The target was methylated-DNA--protein-cysteine methyltransferase, from bacteria.

Target sequence: MGIAEDDGQIAHVFFEKDSPSVGDEDGEAPVLQEAFQQLNAYFQGRLKTFSLPLCLKGTVFQHKVWQATLQCPYGRTTTYKDLAVYINNPKASRAVGLALNKNPLPIFIPCHRVLGRYGDLTGYRGGLALKETLLQWERGKYS

Starting nanobody, numbered sequentially along the chain: DVQLVESGGGLVQPGGSLRLSCAASESTISLYAIAWYRQGPGEQRELVAVILPFDFKHYADSVKGRFTISRDNAKNMVYLLMSNLRPEDTAVYYCNRFNRGPWGQGTQVTVSS

Predicted complex (target, then binder):
């Protein structure tokens, strides 16, 4: 898993199958250090809401979908249909799914929390095994 | 469905070390959360450690600093290295997907002076 920044903001998350391009090794940006610290806290169960500057480049519709997805709390889920309703475009469930497939910042923008009508996982940029794992971790008991 | 089989338990003196192994039936364990649990005599089963995707790790407070969870993706193995063992670590240890049943047979760890 890799993370790229742009001008002090988190710009892209890479999973292993995305193969990172040759990167700059001259230094490590402070925002990247903070992002990995928050990811560690998230996987420790200590952090449930990320507080990071995000660089979101996309269409107006994609922005609406990604911003609405950010509102889905840790340990909770929503549906493609409910997101479509939330952004005042109730017939756009398929387009919502396409926008989530283009999410540049998975985990930080929690598209893993968005399910089909019957709880089906449907798709995820990191693969369905990772989507299921993130959901199970967020539902889990720490005692 | 991934099958997980525990091994490596035994008798050890207090202060000793032991490494438990968890063998997986499938090669995709790197994307799962794999957990070690334990159940002592007359006790409830409790979470000990979890290894998450991208090698993030979580430990119960009772074992922090003494136990280390790790994964070998090439061998489809998860390990629990237990150091500075105490009599209260005596339990049957289970390996499973985090927050999933059913449970395997487990592997007995006995720490006795």

Every structure and outcome here came from computation, so "better" and "worse" refer to predictions, never to measured affinities.

## Variant 1: L52V

Owing to L52V, the predicted complex weakened. In the starting nanobody, our first working design, L52 of CDR2 rested against the target's F43 and W137. With valine, the binder had no reliable placement. Valine is just as nonpolar but shorter, so it may not have reached those rings.

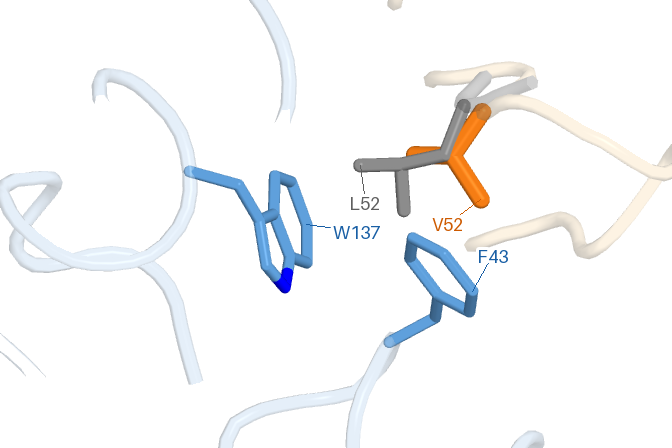
L52V beside target F43 and W137, with the old side chain gray, the new one orange and target residues blue. Each close-up shows one of several predicted models, with close polar atoms joined by dashes; the text goes by what most predictions agree on, which may be fewer bonds.

## Variant 2: F54H

With F54H, predicted affinity fell below that of the working design. F54, also in CDR2, had nestled against the target's M1, F15 and L130, while the histidine variant could not be positioned with confidence. A smaller, polar ring was probably a poor match for that greasy patch.

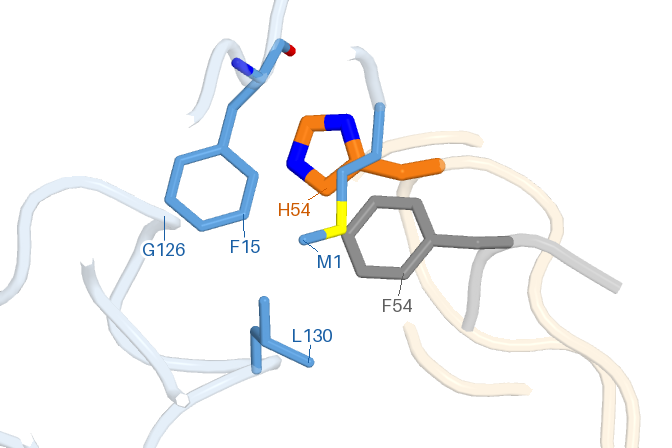
F54H with target M1, F15, G126 and L130.

## Variant 3: A33K+F56Y

A33K+F56Y was predicted to bind far more loosely. The binder's A33, in CDR1, had only grazed target T133, while F56 in CDR2 lay against target L39, N40 and F43. No dependable pose emerged. A long, charged lysine or a buried hydroxyl could have been the trouble, but we could not tell which.

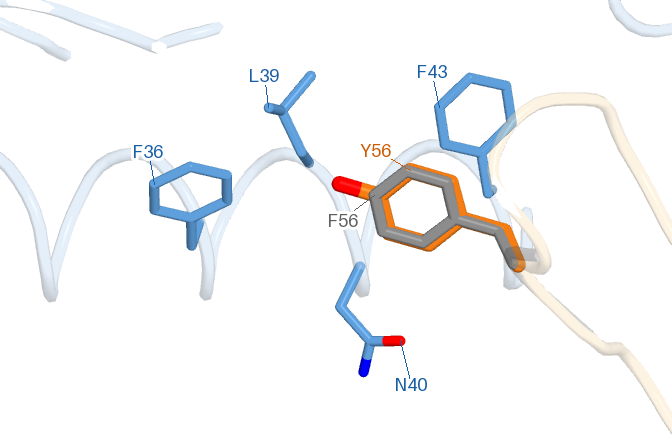
F56Y, laid onto the earlier design's pose, with target F36, L39, N40 and F43.

## Variant 4: A33S+K57T

In silico, A33S+K57T lowered affinity. Serine added polarity beside target T133. K57, in CDR2, had hydrogen-bonded to target Q44 through its backbone, something threonine could also do. Yet the variant's placement was uncertain, and the old contacts offered no clear reason.

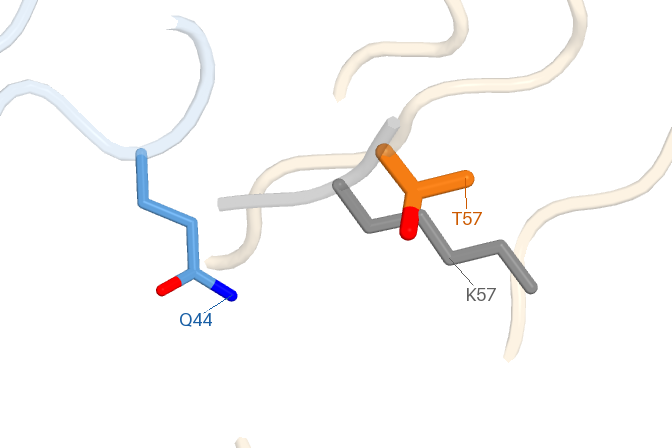
K57T with target Q44.

## Variant 5: L52I+F54A

L52I+F54A left the modelled complex weaker. Isoleucine moved the side-chain branch closer to the backbone opposite target F43 and W137, and alanine removed the ring that had met target M1, F15 and L130. No convincing arrangement was found. Losing the ring seemed the harsher change, though neither edit was tested alone.

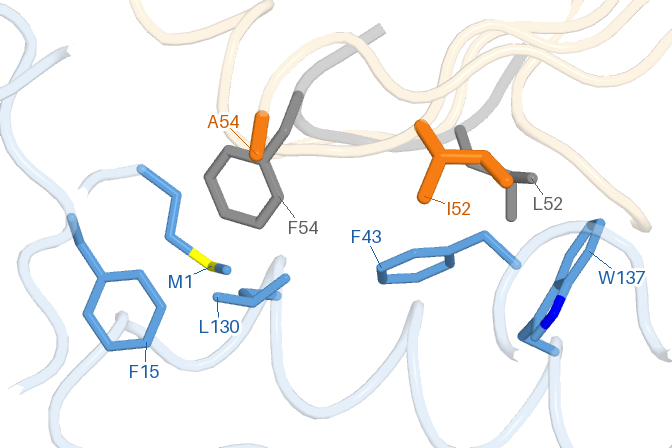
F54A and L52I with target M1, F15, F43, L130 and W137.

## Variant 6: Y32L+K57T

For Y32L+K57T, predicted affinity improved, and this became the working design. In CDR1, Y32 had leaned on target A129, whereas leucine only brushed A129 and T133. The binder's L31 also lost its packing against A129. T57 kept the backbone hydrogen bond to target Q44.

These lighter contacts did not explain the gain. Since K57T appeared both here and in variant 4, its companion edit evidently mattered.

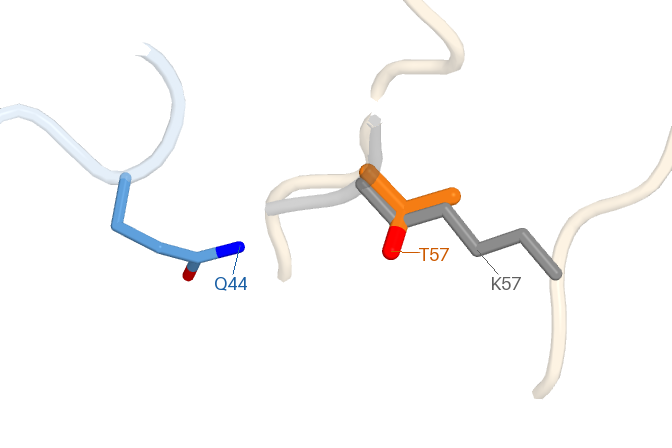
K57T with target Q44.

## Variant 7: N99E

N99E looked, by prediction, about on par with the working design and was not kept. In CDR3, N99 had skimmed target Q136, G140, K141 and S143. Glutamate settled against G140 and hydrogen-bonded to the backbone of K141, while the binder's H58 gained packing and a hydrogen bond with target Y142. Perhaps the cost of stripping water from a charged group offset the new contacts.

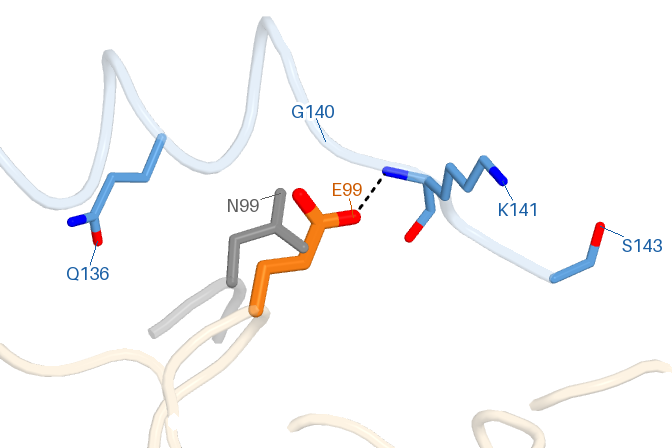
N99E with target Q136, G140, K141 and S143.

## Variant 8: L52Y+R100S

In the calculation, L52Y+R100S cut affinity sharply, and no trustworthy pose remained. Tyrosine brought a ring and a hydroxyl to the position facing target F43 and W137. Serine, in CDR3, removed the charge behind R100's salt bridge with target E132. Either edit, or both, could have been responsible.

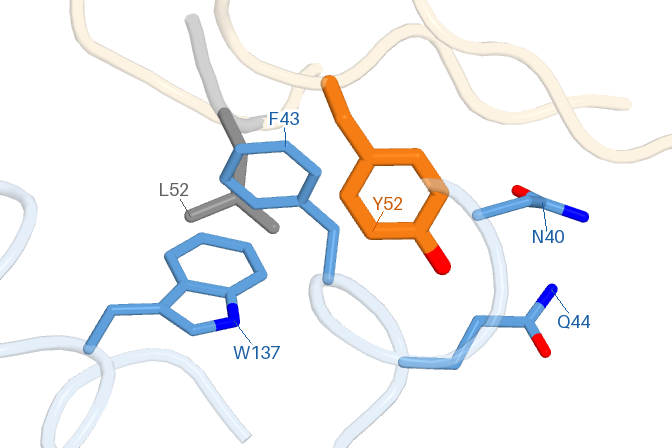
L52Y with target N40, F43, Q44 and W137.

## Variant 9: L32T

As a result of L32T, the predicted complex weakened. The binder's L32 had lightly touched target A129 and T133, and threonine kept only the slight contact with T133. That was little to lose, so the branched, polar side chain may also have affected the shape of CDR1.

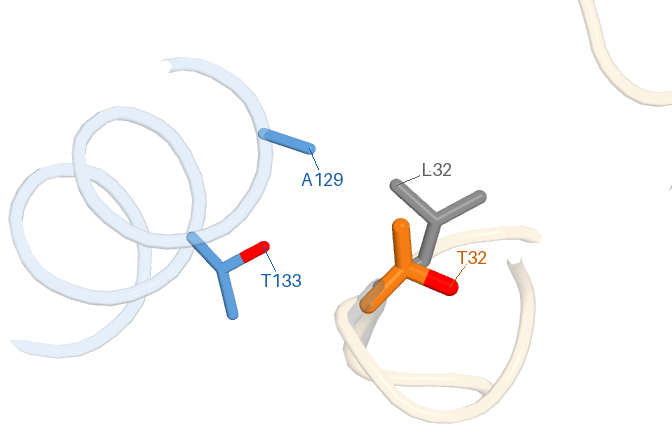
L32T with target A129 and T133.

## Variant 10: R97Y+F98S

Under R97Y+F98S, computed affinity diminished. In CDR3, R97 traded its salt bridge with target E132 for a backbone hydrogen bond to Y142. F98 had lain against target Q136 and W137, but serine found no lasting partner.

Other contacts shifted too. The binder's A33 picked up target Y142, but V50 left W137, H58 lost its bond to Q44, and R100 parted from E132. Removing a charge and a ring together appeared to have displaced the binder.

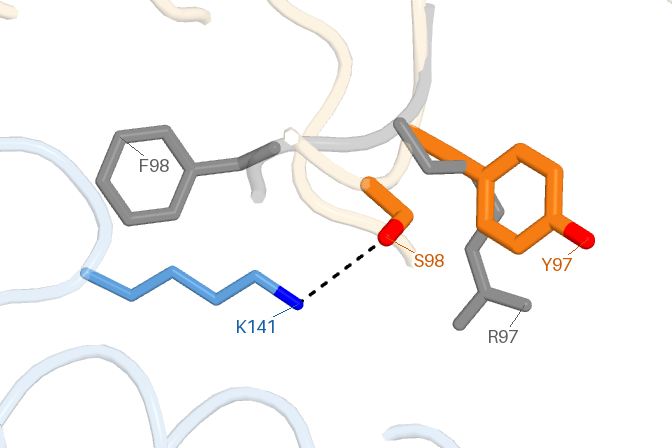
F98S and R97Y, with the old binder laid onto the new pose, and target K141.

## Variant 11: F54L+H58I

F54L+H58I was expected to bind much less tightly. Leucine replaced the flat ring against target M1, F15 and L130. H58, in CDR2, had packed against target W137 and hydrogen-bonded to the backbone of Q44, a bond that isoleucine's side chain cannot make. The binder's position became doubtful, suggesting that hydrophobicity alone was not enough for this pair of sites.

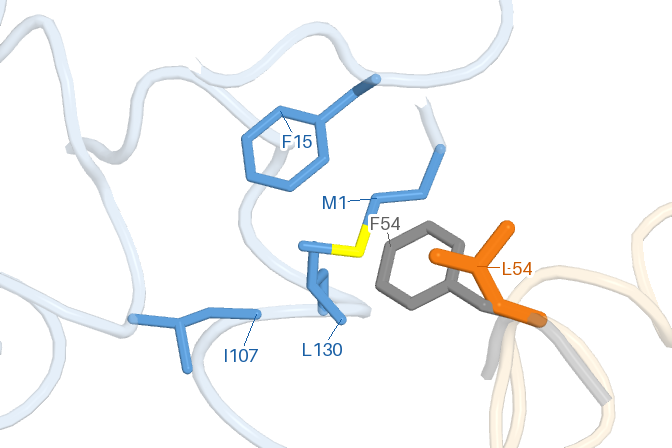
F54L, laid onto the earlier design's pose, with target M1, F15, I107 and L130.

## Variant 12: L31I+P53D

In the model, L31I+P53D greatly reduced affinity, leaving no credible pose. L31 in CDR1 had made a backbone hydrogen bond to target T133, and P53 in CDR2 had sat against L130 and T133. Aspartate would put a charge beside a leucine and remove proline's rigidity. That made it the likelier cause, although L31I could not be excluded.

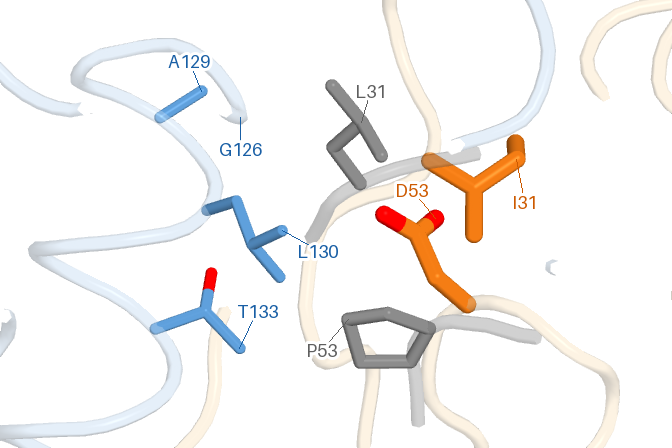
P53D and L31I, laid onto the earlier design's pose, with target G126, A129, L130 and T133.

## Variant 13: F54Y

F54Y made the computed complex weaker. Phenylalanine had contacted target M1, F15 and L130, while tyrosine kept M1 and met E16 instead of F15 and L130. The hydroxyl apparently drew the ring toward more polar surroundings. As with histidine, keeping a ring but adding polarity did not seem to suit this patch.

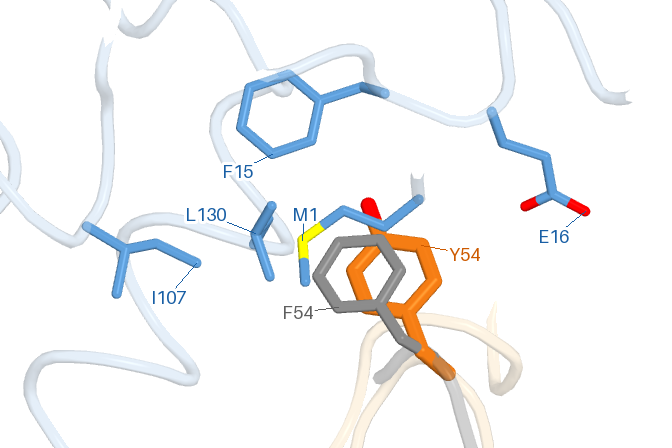
F54Y with target M1, F15, E16, I107 and L130.

## Variant 14: L52F+N99A

With L52F+N99A, predicted affinity rose, and both edits entered the working design. F52 kept leucine's contacts with target F43 and W137 and also reached T133. A99 replaced asparagine's glancing contacts with packing against target Q136.

Elsewhere, the binder's A33 closed on target T133 and framework Y37 on Y142. Meanwhile, L31 and P53 gave up their bond and packing, respectively, with T133, and V50 came away from W137. A larger, wholly nonpolar ring plausibly filled the aromatic site better, but the gain belonged to the pair.

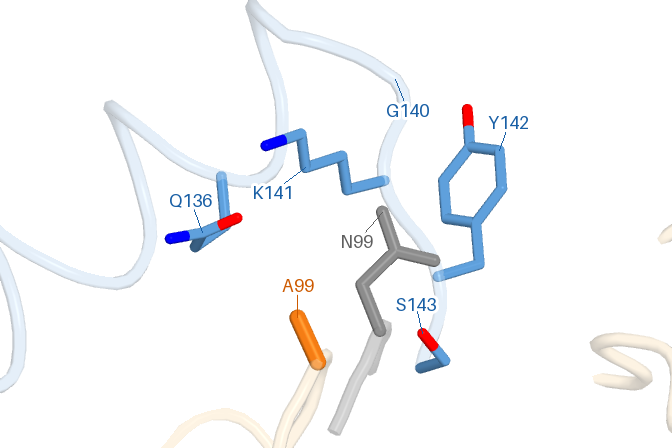
N99A with target Q136, G140, K141, Y142 and S143.

## Variant 15: L32M+H58T

L32M+H58T came out far looser in the prediction. The binder's L32 had just grazed target A129, and methionine made no consistent contact. T58 still met target W137, but lost histidine's packing on Q44 and the hydrogen bond to its backbone. Threonine was probably too short to span both residues, though L32M may have contributed.

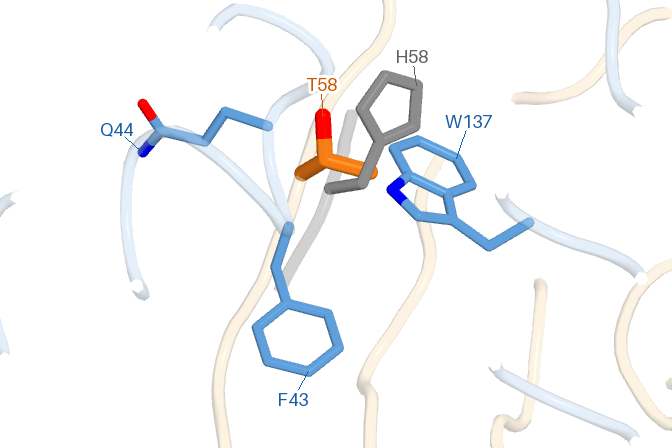
H58T with target F43, Q44 and W137.

## Variant 16: T57L

In silico, T57L raised affinity, and it joined the working design. By now the binder's T57 made only fleeting contact with target F43 and Q44, and the same was true of leucine. The contacts did not account for the improvement, though an indirect effect on CDR2 was possible.

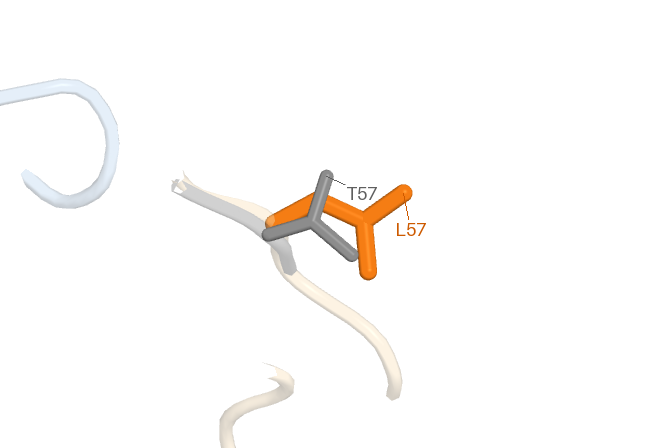
T57L, with no target residue close enough to be drawn.

## What the target favored

The best design overall was variant 16, carrying Y32L+L52F+K57L+N99A. It was predicted to bind far better than the starting nanobody, with moderate confidence in the modelled interface.

Final sequence: DVQLVESGGGLVQPGGSLRLSCAASESTISLLAIAWYRQGPGEQRELVAVIFPFDFLHYADSVKGRFTISRDNAKNMVYLLMSNLRPEDTAVYYCNRFARGPWGQGTQVTVSS

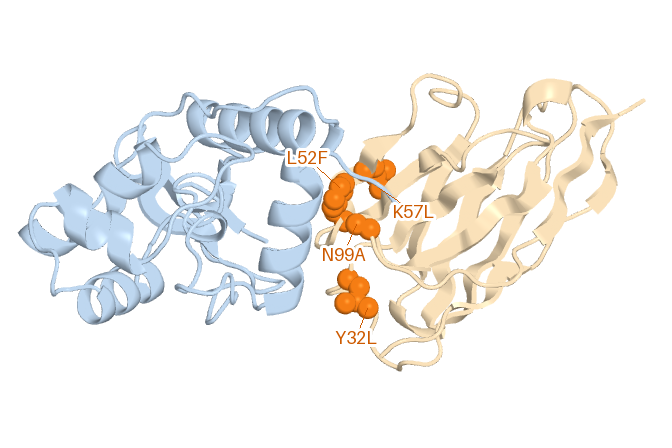
The whole final complex, with the target pale blue, the binder pale orange and side chains that differ from the start as orange spheres.

The predictions favored a cluster of nonpolar rings in CDR2. The binder's F52 lay against target F43, T133 and W137, F54 against M1 and F15, and F56 against M1, L39, N40 and F43. Next to them, H58 offered both a ring for target W137 and a hydrogen bond to the backbone of Q44.

In CDR3, the favored arrangement put aromatic F98 against target Q136, W137 and Y142, small A99 against Q136, and positively charged R100 opposite E132. The binder's small A33 fitted against target T133, while framework Y37 and L47 met Y142 and W103 met S143. Leucine did best among the residues tried at binder positions 32 and 57, despite little direct contact.

The clearest things to avoid, as predicted from single edits, were valine at binder position 52, a polar ring at 54 and threonine at 32. Paired edits gave more tentative warnings against adding polarity at 33, 53 or 56, replacing H58 or F98, and removing the CDR3 arginines.